Interviewer: A histidine on a surface helix marks our site on an MBL fold metallo-hydrolase from the Terrabacteria group.

The target sequence is: MSDRREELRTPHPPASAEFGHVVPGGPAHRYPPSGPVDVRKFTVGRYDNNVYVLASGGQALIVDGAAEPARIISEAEGLDVVGIVQTHGHHDHVGALHALVEMLDVPVLAHPGDPMPVAAEVLRDGQRLVVGSAVIEVLHTPGHTPGSVCFHVEGFLVSGDTLFPGGPGNTRGDRTDFDRIMESLDRLFRLPDETRVLPGHGLDTTLARERPYLEVWRARGW

The starting minibinder, our first baseline, is: RKLIRMQDEITKILELDKPEPEVLANLLEELEKRGVTDPDLIEEIVEYAKDFLMARRIVKRNR

Predicted complex (target, then binder):
């Protein structure tokens, strides 16, 4: 007998170049090129955190310094890392930040709603970050945490723990946070249907695949 | 979580100009002096330290 929660979170997209399937500890996935941006995805740490490298014109941002600073640095080799951007401040997403700052001497950027274990420059809703010739838009998407953000670039949405295949991120039964994450999702679903969702854990999805379930999640309350 | 709070102290203990075995031996001695006895926490600290040292070597070779 299946859990109703699990039934409402499926299906997962099939493994493909577009859907970012990675084996924990395995080789990074490189997405097909999309405009000026090159995206890589790999997992780190015992919570299988997805880390993304967003590259353009030889410059790069690292998304979520979660764990394994050596792995993160090696995946960005040959690129001019200009910063580390955080989707949110939960402990499994911040564990490499101190080492990365020490080794790379680049800014960490995060929304001030989430404390960081290192000094961080402010990310704000609607902020635009330039990497080479790519422009990354910051979207403040509170609910999973107060400082949760997503990064939107060239048809990719790096969603952290705000949106996964099958549902929103965990709000731990808090009605106010659930209402807040659903408001955040309403904003995200204004993006084009083909937008690819690159979450903080697990497999990718698209807004098109998830859109039919938005009202199901709202009624479910989780 | 305890590890995140300790990372600054661990970084100060790690003498990056010395060979890894010497650095790790010194780290273990410092943990003992500070009363860190939980073997799971010690394992996490050593794993972090090894990864930190590996990251440093990668950065040095790339300059």
């Amino acid at each position: 007998m299946s859990d109703r929660r699990e039934e409402l979170r499926t299906p997962h997209p099939p493994a493909s170049a577009e859907f970012g399937h990675v084996v924990p500890g395995g080789p990074a996935h490189r997405y097909p090129p999309s405009g000026p941006v090159d995206v890589r995805k790999f997992t780190v740490g015992r919570y299988d955190n997805n880390v993304y490298v967003l590259a353009s014109g030889g410059q790069a941002l690292i998304v979520d310094g979660a764990a394994e600073p050596a792995r993160i640095i090696s995946e960005a080799e040959g690129l001019d890392v200009v910063g580390i951007v955080q989707t949110h401040g939960h402990h499994d997403h911040v564990g490499a930040l101190h080492a990365l700052v020490e080794m790379l001497d680049v800014p960490v950027l995060a929304h001030p709603g989430d404390p960081m274990p290192v000094a961080a420059e402010v990310l704000r809703d609607g902020q635009r970050l330039v990497v080479g010739s790519a422009v990354i838009e910051v979207l403040h998407t509170p609910g999973h945490t107060p400082g949760s953000v997503c990064f939107h670039v060239e048809g990719f949405l790096v969603s952290g723990d705000t949106l996964f295949p099958g549902g929103p991120g965990n709000t731990r039964g808090d009605r106010t946070d659930f209402d807040r994450i659903m408001e955040s999702l309403d904003r995200l679903f204004r993006l084009p249907d083909e937008t690819r969702v690159l979450p903080g854990h697990g497999l990718d999805t698209t807004l098109a695949r998830e859109r039919p379930y938005l009202e199901v999640w709202r009624a479910r309350g989780w | 979580r305890k590890l995140i709070r300790m990372q600054d102290e661990i970084t100060k203990i790690l003498e990056l100009d010395k060979p890894e075995p010497e650095v790790l031996a010194n780290l273990l001695e410092e943990l003992e002096k500070r009363g860190v006895t939980d073997p799971d926490l010690i394992e996490e600290i050593v794993e972090y330290a090894k990864d930190f040292l590996m990251a440093r070597r990668i950065v040095k070779r790339n300059r």

How do the two meet?

Designer: The binder's first helix lies by that histidine, target H98, and its third runs across target P69, A70, I73, A99 and M103. Every structure and change in binding here is a computational prediction rather than a measurement.

Interviewer: What does the substitution A55F do?

Designer: It is predicted to weaken binding. Binder A55, in the third helix, rests against target P69 and A70, whereas the phenylalanine variant cannot be placed reliably. A ring may need more room than this spot offers.

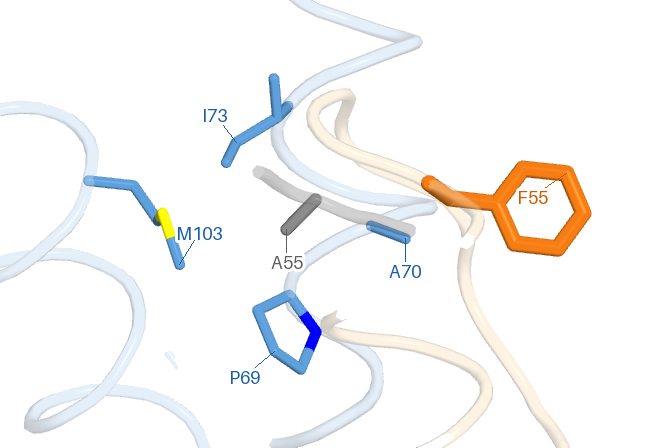
A55F overlaid on the baseline pose, with the old side chain gray, the new one orange, and target P69, A70, I73 and M103 blue. Here and below, any dashes link polar atoms that lie close in one sampled model; the description keeps to bonds found in a majority of the models.

Interviewer: And A55S?

Designer: Predicted affinity is lower, and alanine's fit against target P69 and A70 gives way to an uncertain arrangement. Serine is only a little larger, so burying an unpaired hydroxyl may be part of the cost.

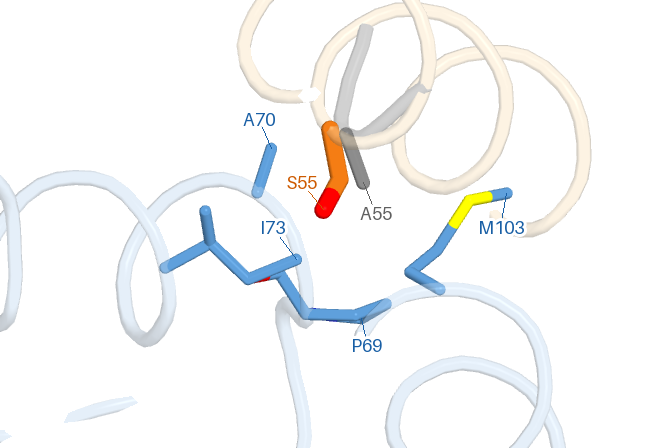
A55S overlaid on the baseline pose, beside target P69, A70, I73 and M103.

Interviewer: What about T11K, in the first helix?

Designer: That step is predicted to weaken binding. Threonine hydrogen-bonds to target H98 and lies against both H98 and E102. Lysine could in principle pair with the glutamate, but no dependable complex emerges. Perhaps its long chain cannot replace threonine's close fit.

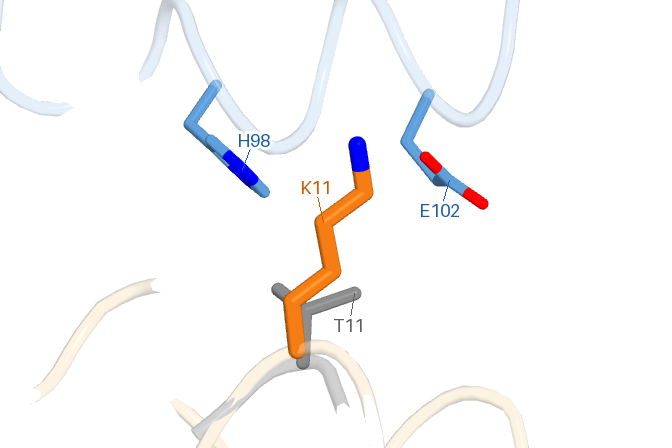
T11K overlaid on the baseline pose, beside target H98 and E102.

Interviewer: How does A55L fare?

Designer: It has lower predicted affinity, with no trustworthy placement. Leucine is nonpolar like alanine, so with phenylalanine and serine it suggests that the space by target P69 and A70 suits something both tiny and nonpolar.

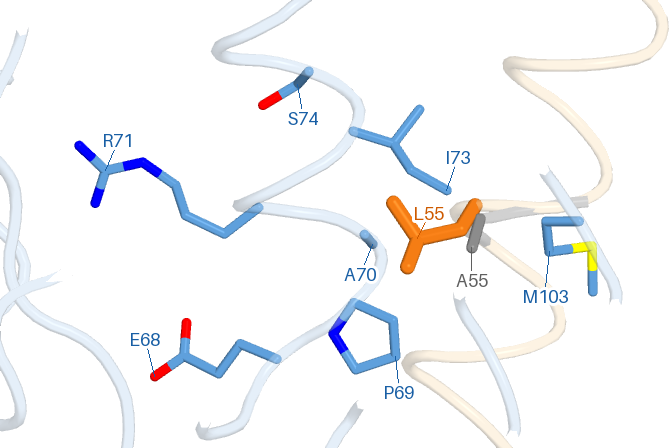
A55L overlaid on the baseline pose, with target residues including P69, A70, I73 and M103.

Interviewer: What happens with D8G?

Designer: Predicted affinity is about the same, so the baseline keeps D8. This first-helix aspartate hydrogen-bonds to target H98, which glycine only grazes. That bond apparently adds little overall, perhaps because water competes for it.

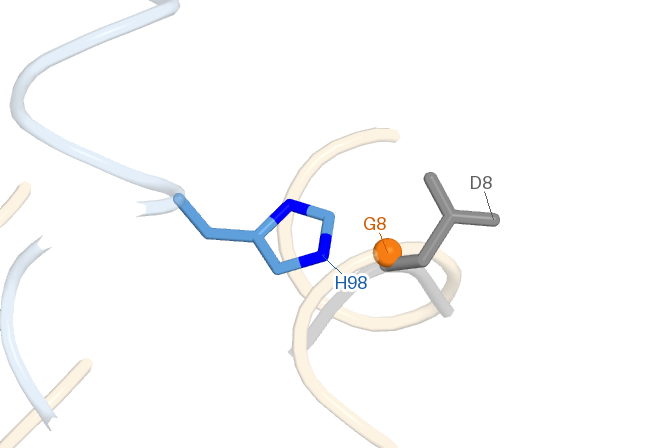
D8G beside target H98.

Interviewer: And Y48K, in the third helix?

Designer: Binding is predicted to weaken. Tyrosine covers target A99, while the lysine variant's position is unresolved. A flexible, charged chain is probably a poor replacement for a ring over that methyl group.

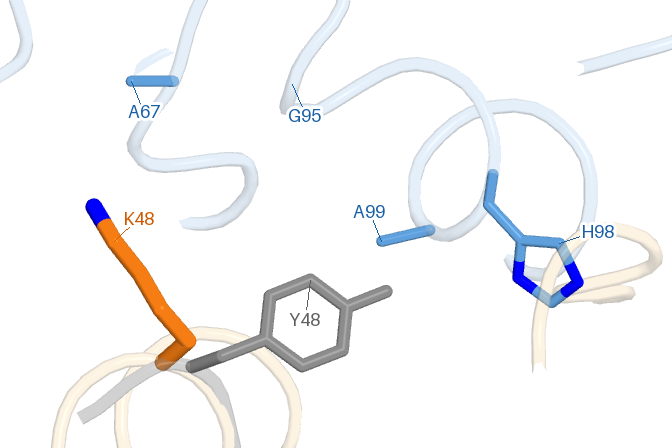
Y48K overlaid on the baseline pose, beside target A67, G95, H98 and A99.

Interviewer: What does Q7R give?

Designer: Lower predicted affinity. From the first helix, glutamine hydrogen-bonds to the backbone of target G95 and leans on H98. Arginine's contacts are uncertain, but it may be too long to meet the same backbone site.

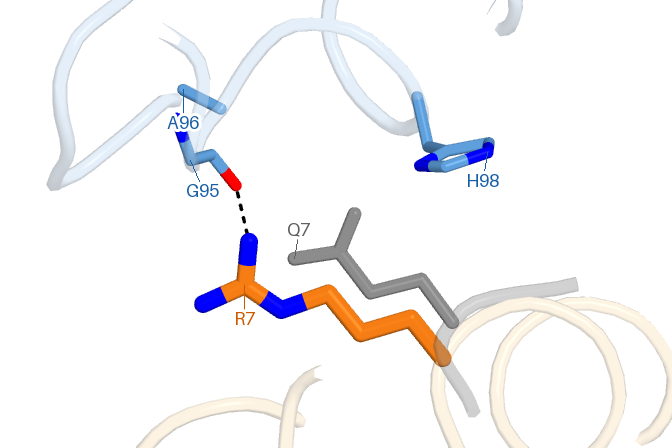
Q7R with target G95, A96 and H98.

Interviewer: And Q7M at the same position?

Designer: It too is predicted to weaken binding, and leaves the docking unclear. Methionine is close to glutamine in size but cannot reproduce its hydrogen bond to target G95. Both results suggest a need for a polar group at a particular reach.

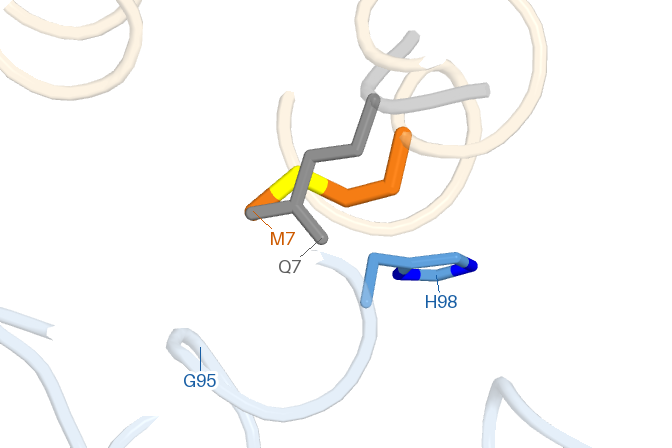
Q7M with target G95 and H98.

Interviewer: How about the pair I4L/E44N?

Designer: Predicted affinity is lower. Binder I4, in the first helix, nestles among target H91, G95 and P117, while binder E44, in the third, forms a salt bridge with target R46. Leucine changes the branching and asparagine removes the charge. Either could matter, and the variant offers no reliable contacts to compare.

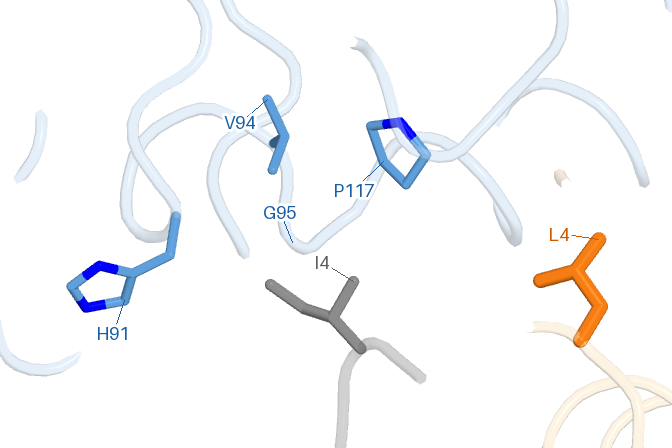
I4L overlaid on the baseline pose, beside target H91, V94, G95 and P117.

Interviewer: What comes of D51Y?

Designer: This substitution is predicted to weaken binding. The third-helix aspartate fits against target E68, P69 and A70 and hydrogen-bonds to the A70 backbone. Tyrosine leaves the complex ill-defined, plausibly because its hydroxyl sits beyond a bulky ring, too far out for that bond.

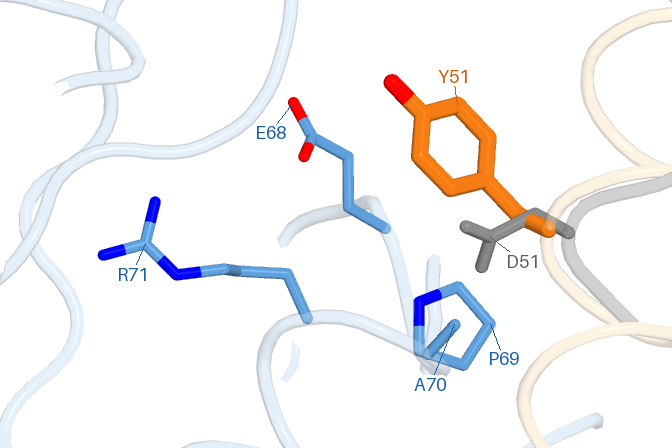
D51Y overlaid on the baseline pose, beside target E68, P69, A70 and R71.

Interviewer: And next door, F52Y?

Designer: Predicted affinity is higher, and this becomes the baseline. Phenylalanine touches target A99, E102 and M103, and tyrosine keeps A99 and M103. The ring still covers the nonpolar patch, but the contacts don't explain the gain.

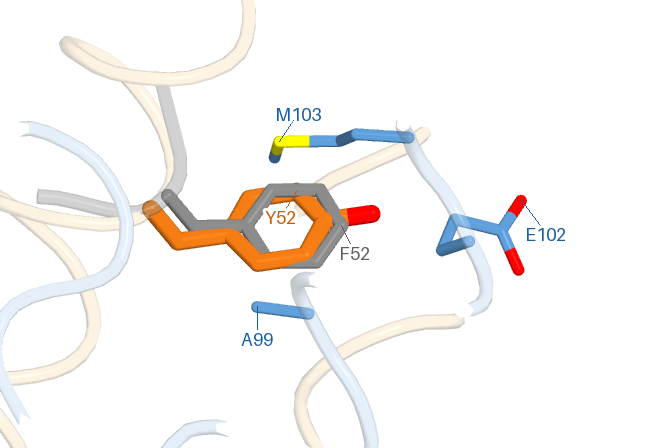
F52Y with target A99, E102 and M103.

Interviewer: On that baseline, what does D8P do?

Designer: It is predicted to strengthen binding greatly, and is carried forward. In this baseline, binder D8 only brushes target H98. Proline sits against it, and binder I4 regains contact with target G95. Proline often disrupts helices, but here its ring may supply a compact surface for the histidine that neither aspartate nor glycine offers.

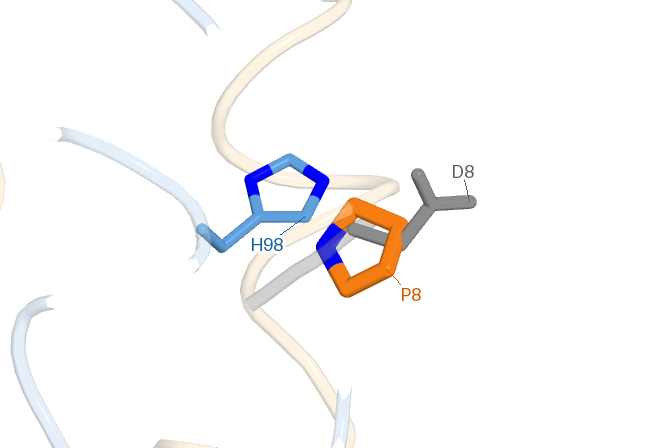
D8P beside target H98.

Interviewer: What about A55F now, with P8 and Y52 in the binder?

Designer: Predicted affinity is far lower. Alanine now touches target M103 as well as P69 and A70, and the phenylalanine variant again has no convincing placement. Crowding remains the likely reason.

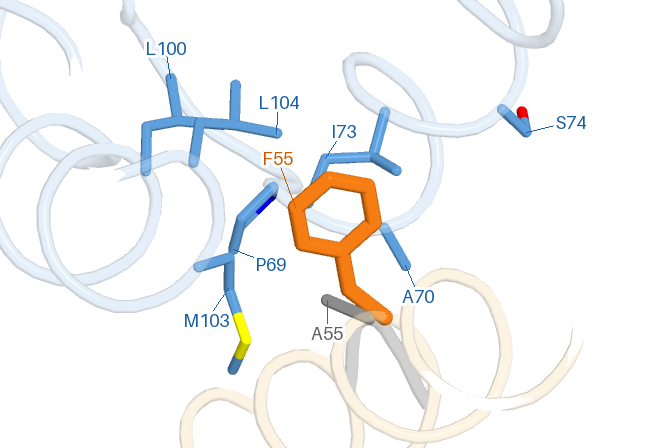
A55F overlaid on the baseline pose, with target residues including P69, A70, I73 and M103.

Interviewer: How does Y48W compare?

Designer: It is predicted to weaken binding sharply. Tyrosine rests on target A99, but tryptophan meets H98 instead. Binder Y52 gains a hydrogen bond to target E102, while binder T11 loses its contact with that glutamate. As with lysine, giving up tyrosine's fit over A99 may be the cost.

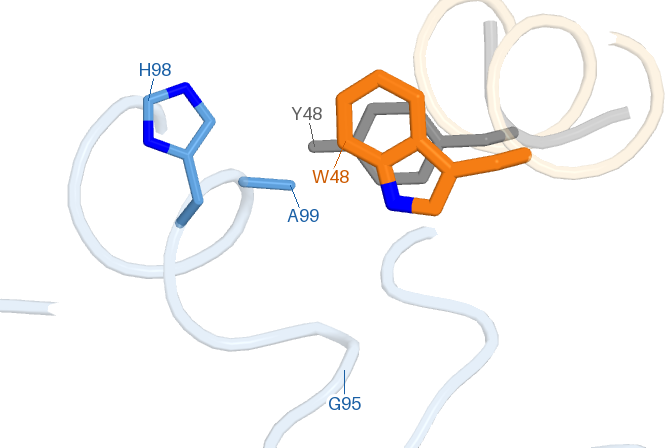
Y48W with target G95, H98 and A99.

Interviewer: What does R1S bring?

Designer: Higher predicted affinity, so it joins the baseline. In the binder's opening loop, arginine lies against target H91. With serine, the binder's backbone hydrogen-bonds to H91 instead, perhaps because the smaller side chain lets it approach.

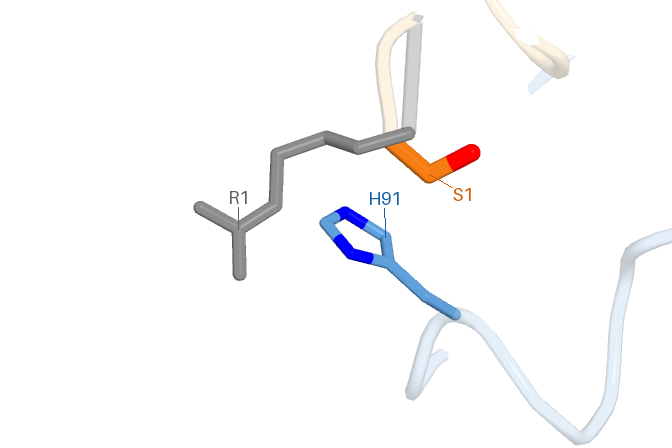
R1S beside target H91.

Interviewer: And D51S/R56Y, both in the third helix?

Designer: Together they are predicted to strengthen binding, and both stay. Serine keeps aspartate's hydrogen bond to the target A70 backbone and its packing with E68 and P69, though not with A70. Tyrosine replaces arginine against target M103. Elsewhere, binder I58 trades target E77 for S74, and binder T11 loses touch with target E102.

Removing a negative charge beside target E68 may ease repulsion, and an aromatic ring may suit methionine, but this step cannot separate the two.

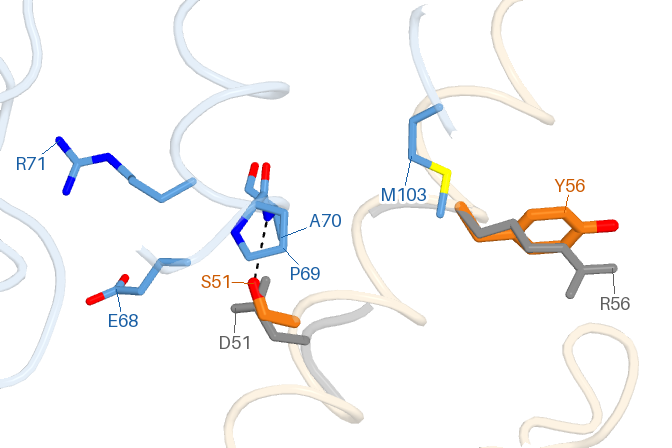
D51S/R56Y with target E68, P69, A70, R71 and M103.

Interviewer: Which design ranks highest overall?

Designer: The one carrying R1S/D8P/D51S/F52Y/R56Y. Its predicted affinity is far higher than the starting design's, and its interface is modelled with confidence.

Its sequence is: SKLIRMQPEITKILELDKPEPEVLANLLEELEKRGVTDPDLIEEIVEYAKSYLMAYRIVKRNR

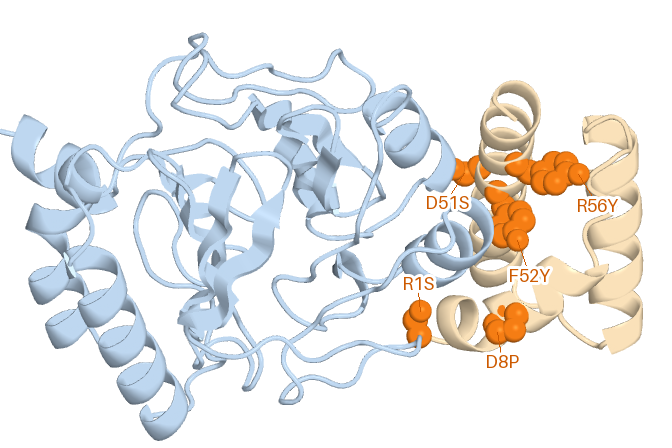
The final complex, with the target pale blue, the binder pale orange, and side chains that differ from the start as orange spheres.

Interviewer: So what does this target want from a binder?

Designer: Along the binder's first helix, the predictions favor a close fit around target G95 and H98: glutamine at 7 for the backbone hydrogen bond, with compact proline at 8 and threonine at 11 against the histidine. Serine at 1 and isoleucine at 4 engage target H91, though position 4 changes only within a pair.

Along the third helix, they favor tyrosines at 48 and 52 over the target's A99 and M103 patch, and tiny alanine at 55 against target P69 and A70. A small hydrogen-bonding residue at 51 and an aromatic at 56 are favored in combination. In the final model, nonpolar binder M54, I58 and V59 cover target A70 and I73. Binder E43, E44 and E47 pair with target R46, and binder R61 and N62 meet target E77, though none of these is tested alone.

The predictions argue against enlarging 55 or making it polar, and against tyrosine at 51, lysine or tryptophan at 48, lysine at 11, and arginine or methionine at 7.